Researcher: The target is U-box domain-containing protein 3 from Mesangiospermae, possibly just one domain of it: MVDKAVALLANLSTIAEGRLAIAREGGIPLLVEIVESGSRRGKENAASILLQLCLHNSKYCTLVLQEGAVPPLVALSQSGTPRAKEKV

The starting design is a 94-residue minibinder: SPREVLDFLRRQFDEPVDDLMELLENIDKMSTEEVLRMLERIKRGLIDILIGFQRLYEEVEDPEMKREIRIDIKLTKLIIALIEVLERLEERKA

Predicted starting complex, target first:
Amino acid sequence: MVDKAVALLANLSTIAEGRLAIAREGGIPLLVEIVESGSRRGKENAASILLQLCLHNSKYCTLVLQEGAVPPLVALSQSGTPRAKEKV
Amino acid sequence: SPREVLDFLRRQFDEPVDDLMELLENIDKMSTEEVLRMLERIKRGLIDILIGFQRLYEEVEDPEMKREIRIDIKLTKLIIALIEVLERLEERKA
């Protein structure tokens, strides 16, 4: 269920109205929770969605950072902070 | 048993999500009318499942199981909202 739902959300995050809906419907806190405690595949897909949000809108990037996404994203990738932090 | 009901609802959830993913893969080949009909059907199926999750959430006392159900509720609500976004986008094409 969760892995499949997050894969669908990742597909929709490629369009601007999908990103808006994800942010408006409380998707950012939910995705951060999945990155923290989900399955490996769920974590990766949730992180991808959060990064898509950050790349396309600085307001979403601010919300992602406010939800405390940086520590779990760093743990997941070991590549450092998402590029969106630099754009905020 | 509550676990059996949860597993049933989760199984029911996977079907409309699979249908929606297939719709998105084939949307270029579908008429606006077909797309809107499938979106509405998928949304109704998810609303019924959401009600099931909400009822189970109120009946379950185990905090860990309640946390599982709460996440499932939030995901289901988000997907329903996204279906509504897709409906609006498709209506603009007409």

How does it sit?

Modeller: It uses mainly its first and third helices. Along the first, binder R10 and F13 meet target M1, D18 forms a salt bridge with target K4, and V17, L20 and M21 gather around target L8. Along the third, binder L75, L78, I79 and L82 cover a largely hydrophobic surface, while R70 pairs with target E33. All structures and outcomes here are predictions, so experiments might show something different.

Researcher: Do K74W, L78H and L89K improve the fit to the target?

Modeller: No, predicted binding worsens. Originally, K74 lies against target L30, L78 against target L9, E25 and G27, and L89 against target E17. The new design cannot be placed reliably, and no single change can be blamed.

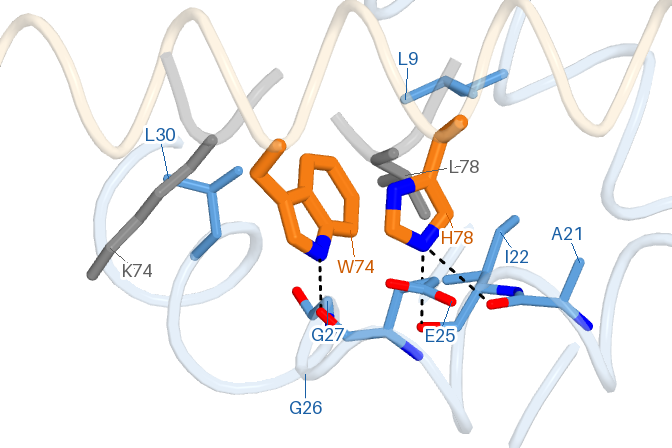
K74W and L78H near target L9, E25 and L30, with old side chains gray, new ones orange and target residues blue. Here and below, any dashes link polar atoms that lie close in one sampled model; a bond that most other predictions lack is treated as absent in the text.

Researcher: Would M21Y disrupt binding?

Modeller: No, modelled binding looks undisturbed. Tyrosine keeps methionine's contact with target L8 and adds hydrogen bonds to the backbone of target K4 and L8. Packing is lost elsewhere, including between binder V17 and target L8, which may cancel the gain. The starting design remains the running best.

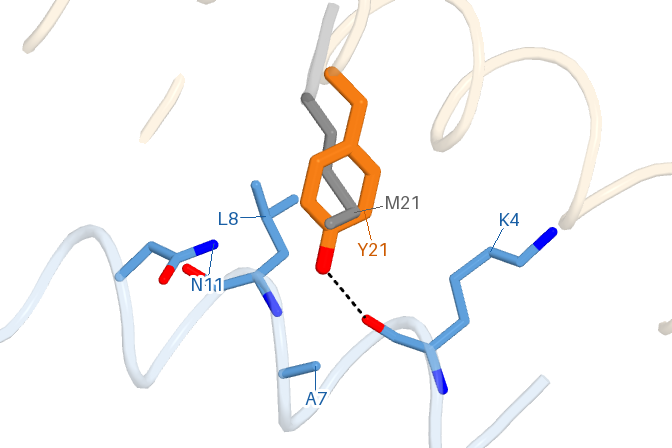
M21Y beside target K4, L8 and N11.

Researcher: Compare a design carrying R10E, P16T and Q54E with the running best: which binds more tightly?

Modeller: Neither; they are predicted to be equivalent. Binder position 10 rests against target M1 with either charge, and positions 16 and 54 make no lasting contact before or after.

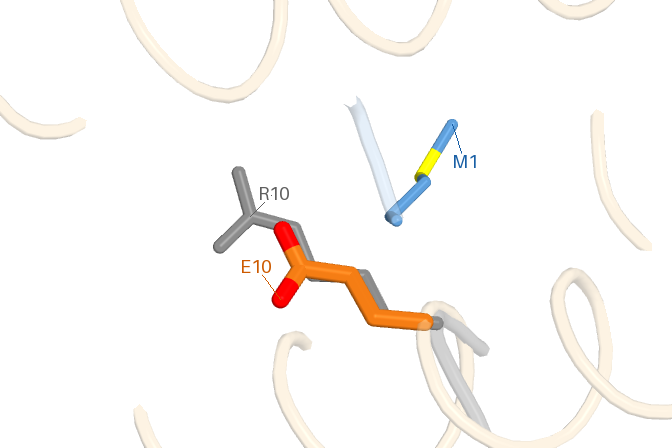
R10E beside target M1.

Researcher: Do R10E, M21Y and L82D together improve complementarity?

Modeller: Yes, predicted binding improves, and this becomes the running best. E10 stays on target M1, while Y21 hydrogen-bonds to target N11 and the L8 backbone. D82 keeps leucine's contact with target L12 but trades A21 and I22 for G18. Elsewhere, binder D14 gains a salt bridge to target K4, and binder I71 and L78 reach target L30 and I22, respectively. R10E and M21Y each appear in an earlier neutral design, but L82D is not tried alone, so the benefit may need the combination.

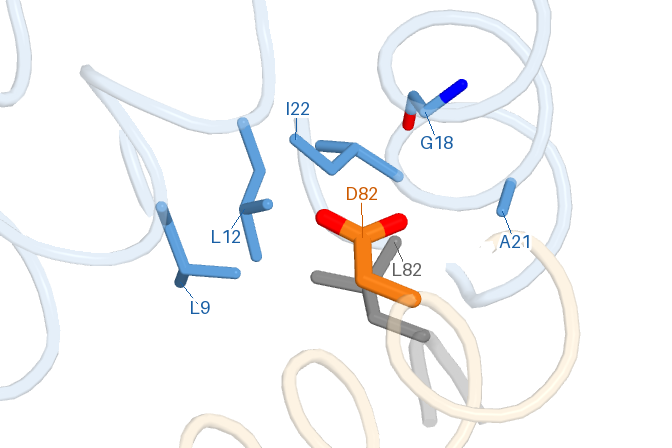
L82D among target L12, G18, A21 and I22.

Researcher: Would M30I weaken binding?

Modeller: No, computed binding is about the same, and the change is not kept. This binder loop position has no persistent contact with the target as either methionine or isoleucine.

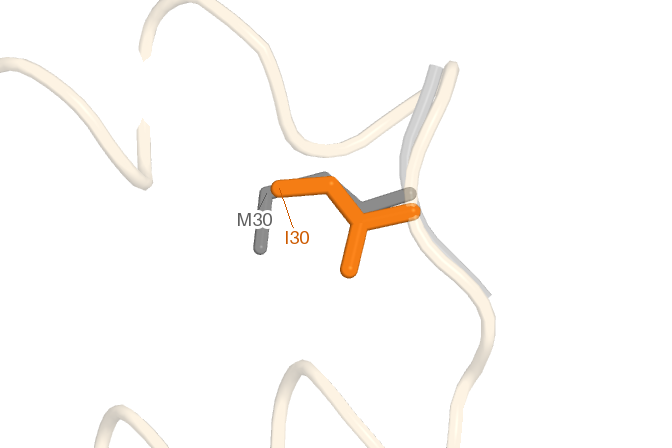
M30I, with no target residue near enough to draw.

Researcher: Which binds more tightly, the running best or a design with F13W, V85I and R92F?

Modeller: The running best, by a wide predicted margin. W13 adds target K4 to its contacts and I85 adds target A21, but F92 gives up arginine's salt bridge with target E17. Binder V17, I79 and D82 also lose some packing. The bulkier side chains may unsettle their neighbours, though their effects cannot be separated.

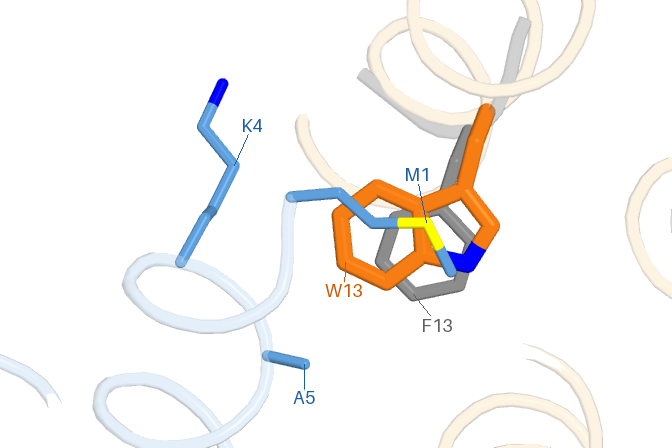
F13W beside target M1, K4 and A5.

Researcher: Do L20K, L24I and L78R make the surfaces a better match?

Modeller: No, predicted binding is far worse, with no dependable bound arrangement. The original leucines cover target L8, L12, L9 and I22, among others. Putting charges against those hydrophobic residues is a plausible cause.

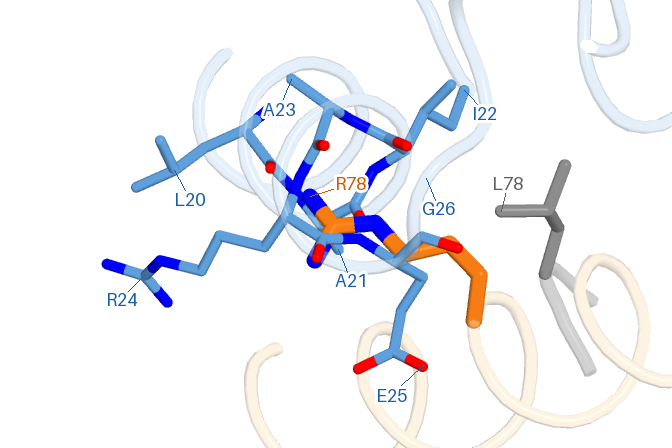
L78R, overlaid on the earlier design's pose, near target I22, R24 and E25.

Researcher: Would F13D disrupt binding?

Modeller: Yes, severely, according to the prediction. Phenylalanine touches target M1 and A5, whereas aspartate keeps only M1. Next door, binder D14 gains a hydrogen bond to the target M1 backbone but loses its packing and salt bridge with target K4, and binder V17 leaves target L8. A short acidic side chain may disturb how this helix sits.

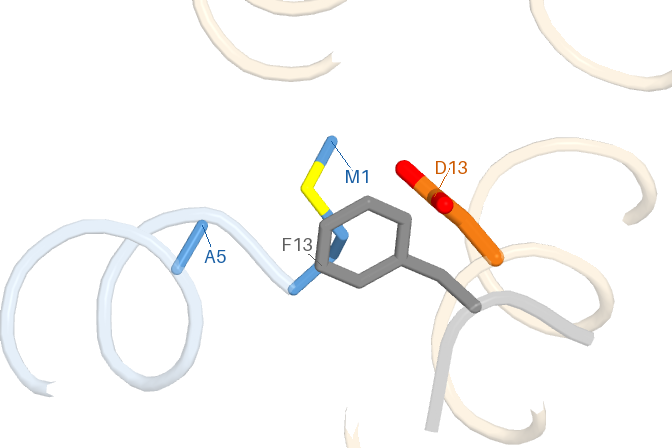
F13D beside target M1 and A5.

Researcher: How does R92N compare with the running best?

Modeller: They look equivalent in predicted binding, so R92 stays. Asparagine loses the salt bridge to target E17, which suggests that this pairing contributes little.

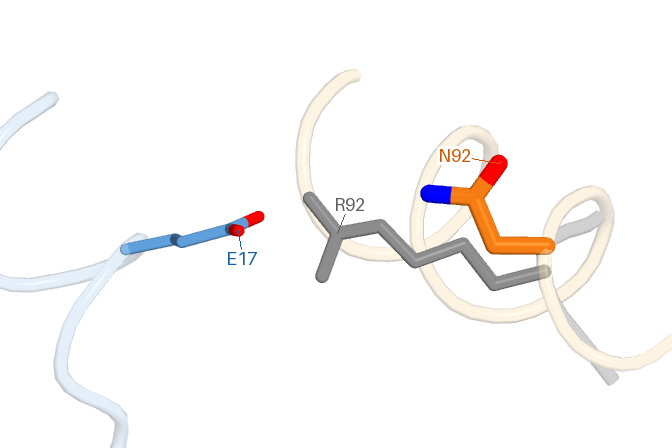
R92N near target E17.

Researcher: Does L20S improve the interface?

Modeller: No, expected binding falls sharply. Leucine sits against target L8, and with serine the binder has no reliable placement. Since this is a lone change, it points to a need for hydrophobic bulk that a small polar side chain cannot supply.

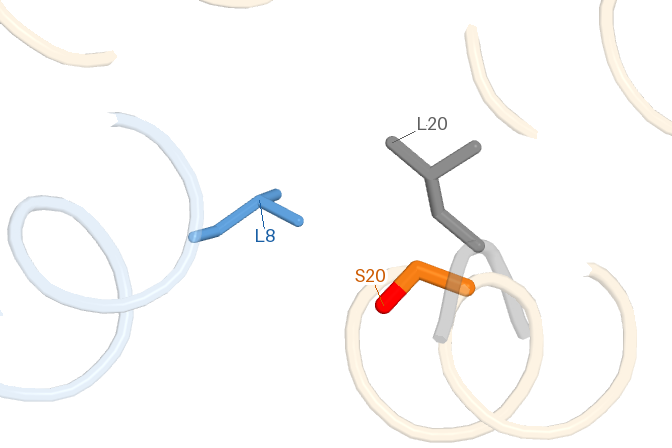
L20S, overlaid on the earlier design's pose, beside target L8.

Researcher: Would E10P, L20M and K74L interfere with binding?

Modeller: Yes, modelled binding is weaker. P10 still meets target M1 and M20 still meets target L8, but L74 only grazes target E25 and L30, where lysine lies firmly against L30. Proline may also strain the binder's first helix, although the cost could come from any of these changes.

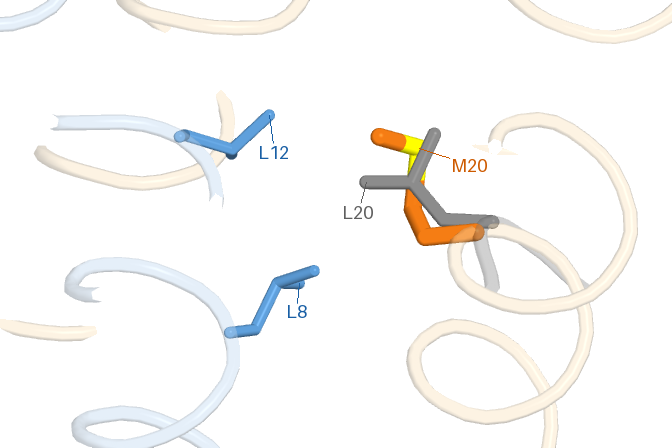
L20M beside target L8 and L12.

Researcher: Set E10Y, D82F and L86M against the running best: which design binds more tightly?

Modeller: Neither has a predicted edge, so the running best stands. Y10 keeps target M1, F82 adds target E17 to L12 and G18, and M86 also reaches target E17. Meanwhile, binder I79 loses target A5 and L9, and binder R92 loses its salt bridge. The gains and losses may balance.

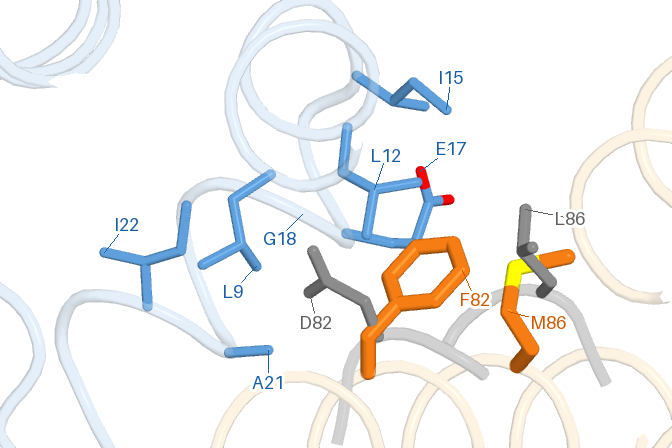
D82F and L86M near target L12, E17 and G18.

Researcher: Do P2H, P16V and R67N improve complementarity?

Modeller: Yes, to judge by predicted binding, which improves, and all three are carried forward. The contacts don't explain it. Binder positions 2 and 16 stay off the target, and N67 only brushes target E33, giving up arginine's salt bridge there and its hydrogen bond to target S37. Replacing the prolines might steady the first helix, since proline lacks the backbone hydrogen used in helical bonding.

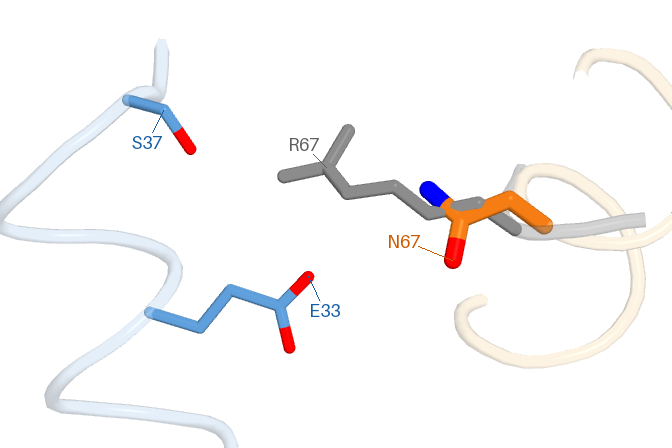
R67N near target E33 and S37.

Researcher: Would E10L disrupt binding?

Modeller: Yes, computed binding worsens. Both side chains touch target M1, while binder V17 loses target L8 and binder Y21 gains a hydrogen bond to the target K4 backbone. These shifts offer no clear cause.

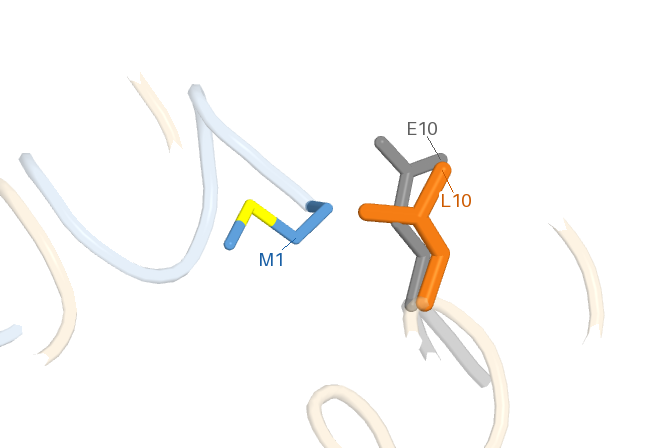
E10L beside target M1.

Researcher: Between the running best and a design with D14R, L86M and R92Y, which holds the target more tightly?

Modeller: The running best is predicted to, by far. R14 touches target M1 as well as K4, M86 keeps target L12, and Y92 loses the salt bridge to target E17. That loss is tolerated in R92N, so placing a positive charge beside target K4 is a likelier cause, though it is not isolated.

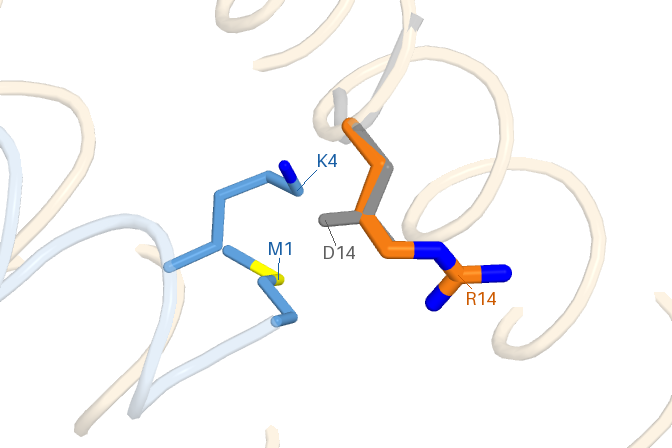
D14R beside target M1 and K4.

Researcher: Do R70W, T76I and I79T give a better fit?

Modeller: No, predicted binding is much worse, and the binder's position becomes uncertain. Beforehand, R70 pairs with target E33, T76 skims target M1, and I79 nestles against target A5, L8 and L9. Removing a charge pair and making a central hydrophobic contact more polar could both hurt.

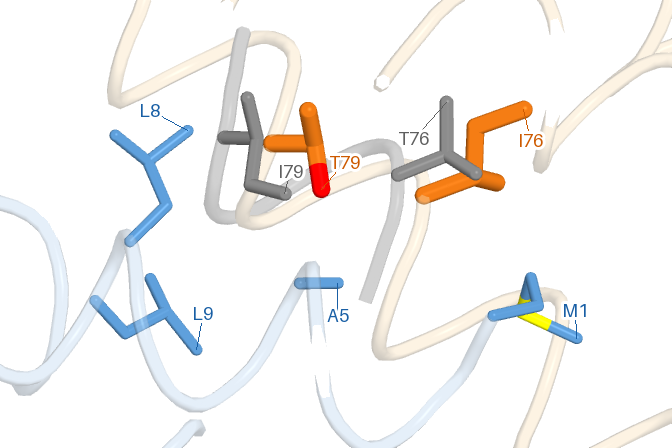
I79T and T76I near target M1, A5, L8 and L9.

Researcher: Would F13R disrupt binding?

Modeller: No, it greatly enhances predicted binding and joins the running best. Arginine only lightly touches target M1, V2 and A5, where phenylalanine packs against M1 and A5. Around it, binder E10 gains a hydrogen bond to the target M1 backbone, binder D18 packs against target K4, and binder L75 reaches target V6, although binder F53, D72 and L86 lose contacts. A long, flexible, positive side chain may let the helices settle in a way that aspartate does not, but its own contacts don't explain so large a gain.

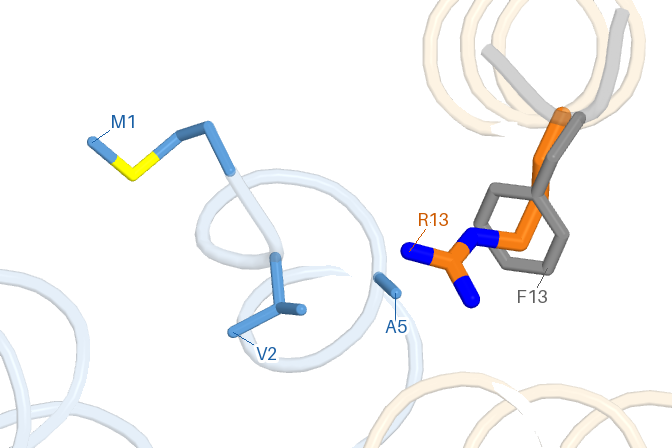
F13R beside target M1, V2 and A5.

Researcher: Compare a design carrying E10Y, D18W and K74L with the running best: which binds more tightly?

Modeller: The running best, with a large predicted advantage. There, E10 hydrogen-bonds to the target M1 backbone, D18 pairs with target K4, and K74 leans on target L30. The new design replaces all three and yields no trustworthy arrangement, so the individual costs are unknown.

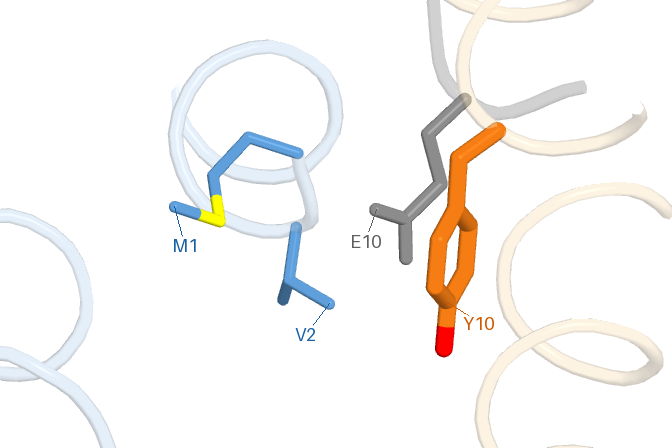
E10Y near target M1 and V2.

Researcher: Does I71A improve complementarity?

Modeller: No, modelled binding drops steeply, and the complex is no longer well defined. Isoleucine rests against target L30, and alanine is probably too short to fill that space.

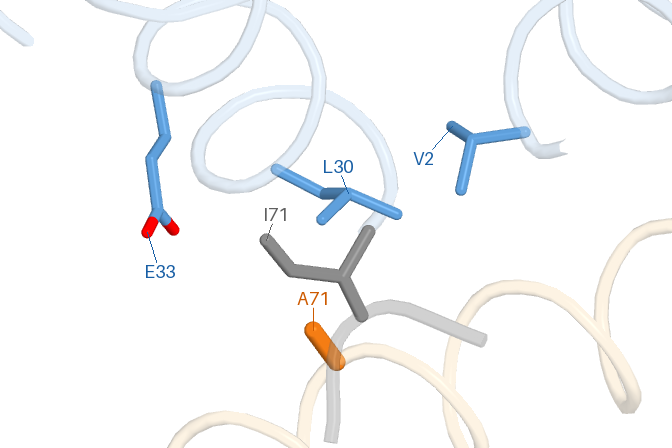
I71A near target V2, L30 and E33.

Researcher: Which design is best overall?

Modeller: The one carrying P2H, R10E, F13R, P16V, M21Y, R67N and L82D. It is predicted to bind far better than the start, with a confidently modelled interface. Its sequence is: SHREVLDFLERQRDEVVDDLYELLENIDKMSTEEVLRMLERIKRGLIDILIGFQRLYEEVEDPEMKNEIRIDIKLTKLIIADIEVLERLEERKA

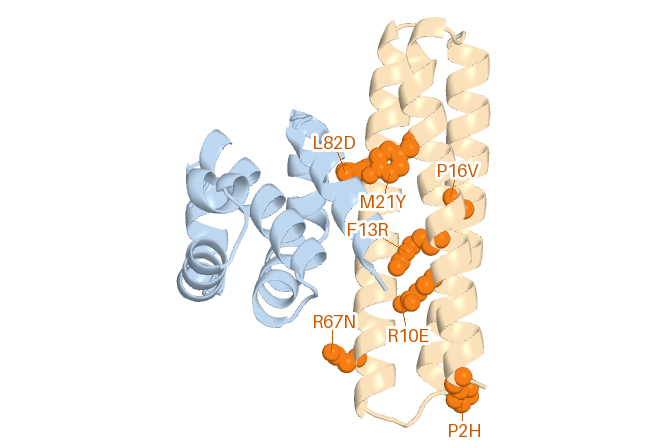
The final complex, with the target pale blue, the binder pale orange and side chains that differ from the start as orange spheres.

Researcher: What does this target want from a binder?

Modeller: The predictions favor substantial hydrophobic side chains against target L8 and L30. Binder L20 and I71 have the clearest support, since shrinking either alone is very costly. Binder L78 and I79 extend that cover over target A5, L9 and I22, though they are changed only in groups, and the case for binder V17 and L75 rests on contacts alone.

Around target M1 and K4, the predictions favor particular charged residues on the binder: glutamate over leucine at 10, arginine over phenylalanine or aspartate at 13, and probably acids at 14 and 18. Binder Y21, with its hydrogen bonds, and D82 are favored as part of a combination, as is removing the first helix's prolines. The salt bridge from binder R92 looks dispensable.

They argue against small or polar replacements in the hydrophobic patch at binder 20, 71 and probably 78 and 79, against aspartate at 13, and more tentatively against a positive charge at 14. Extra bulk is no dependable gain either, since large aromatic side chains repeatedly add local contacts without improving predicted binding.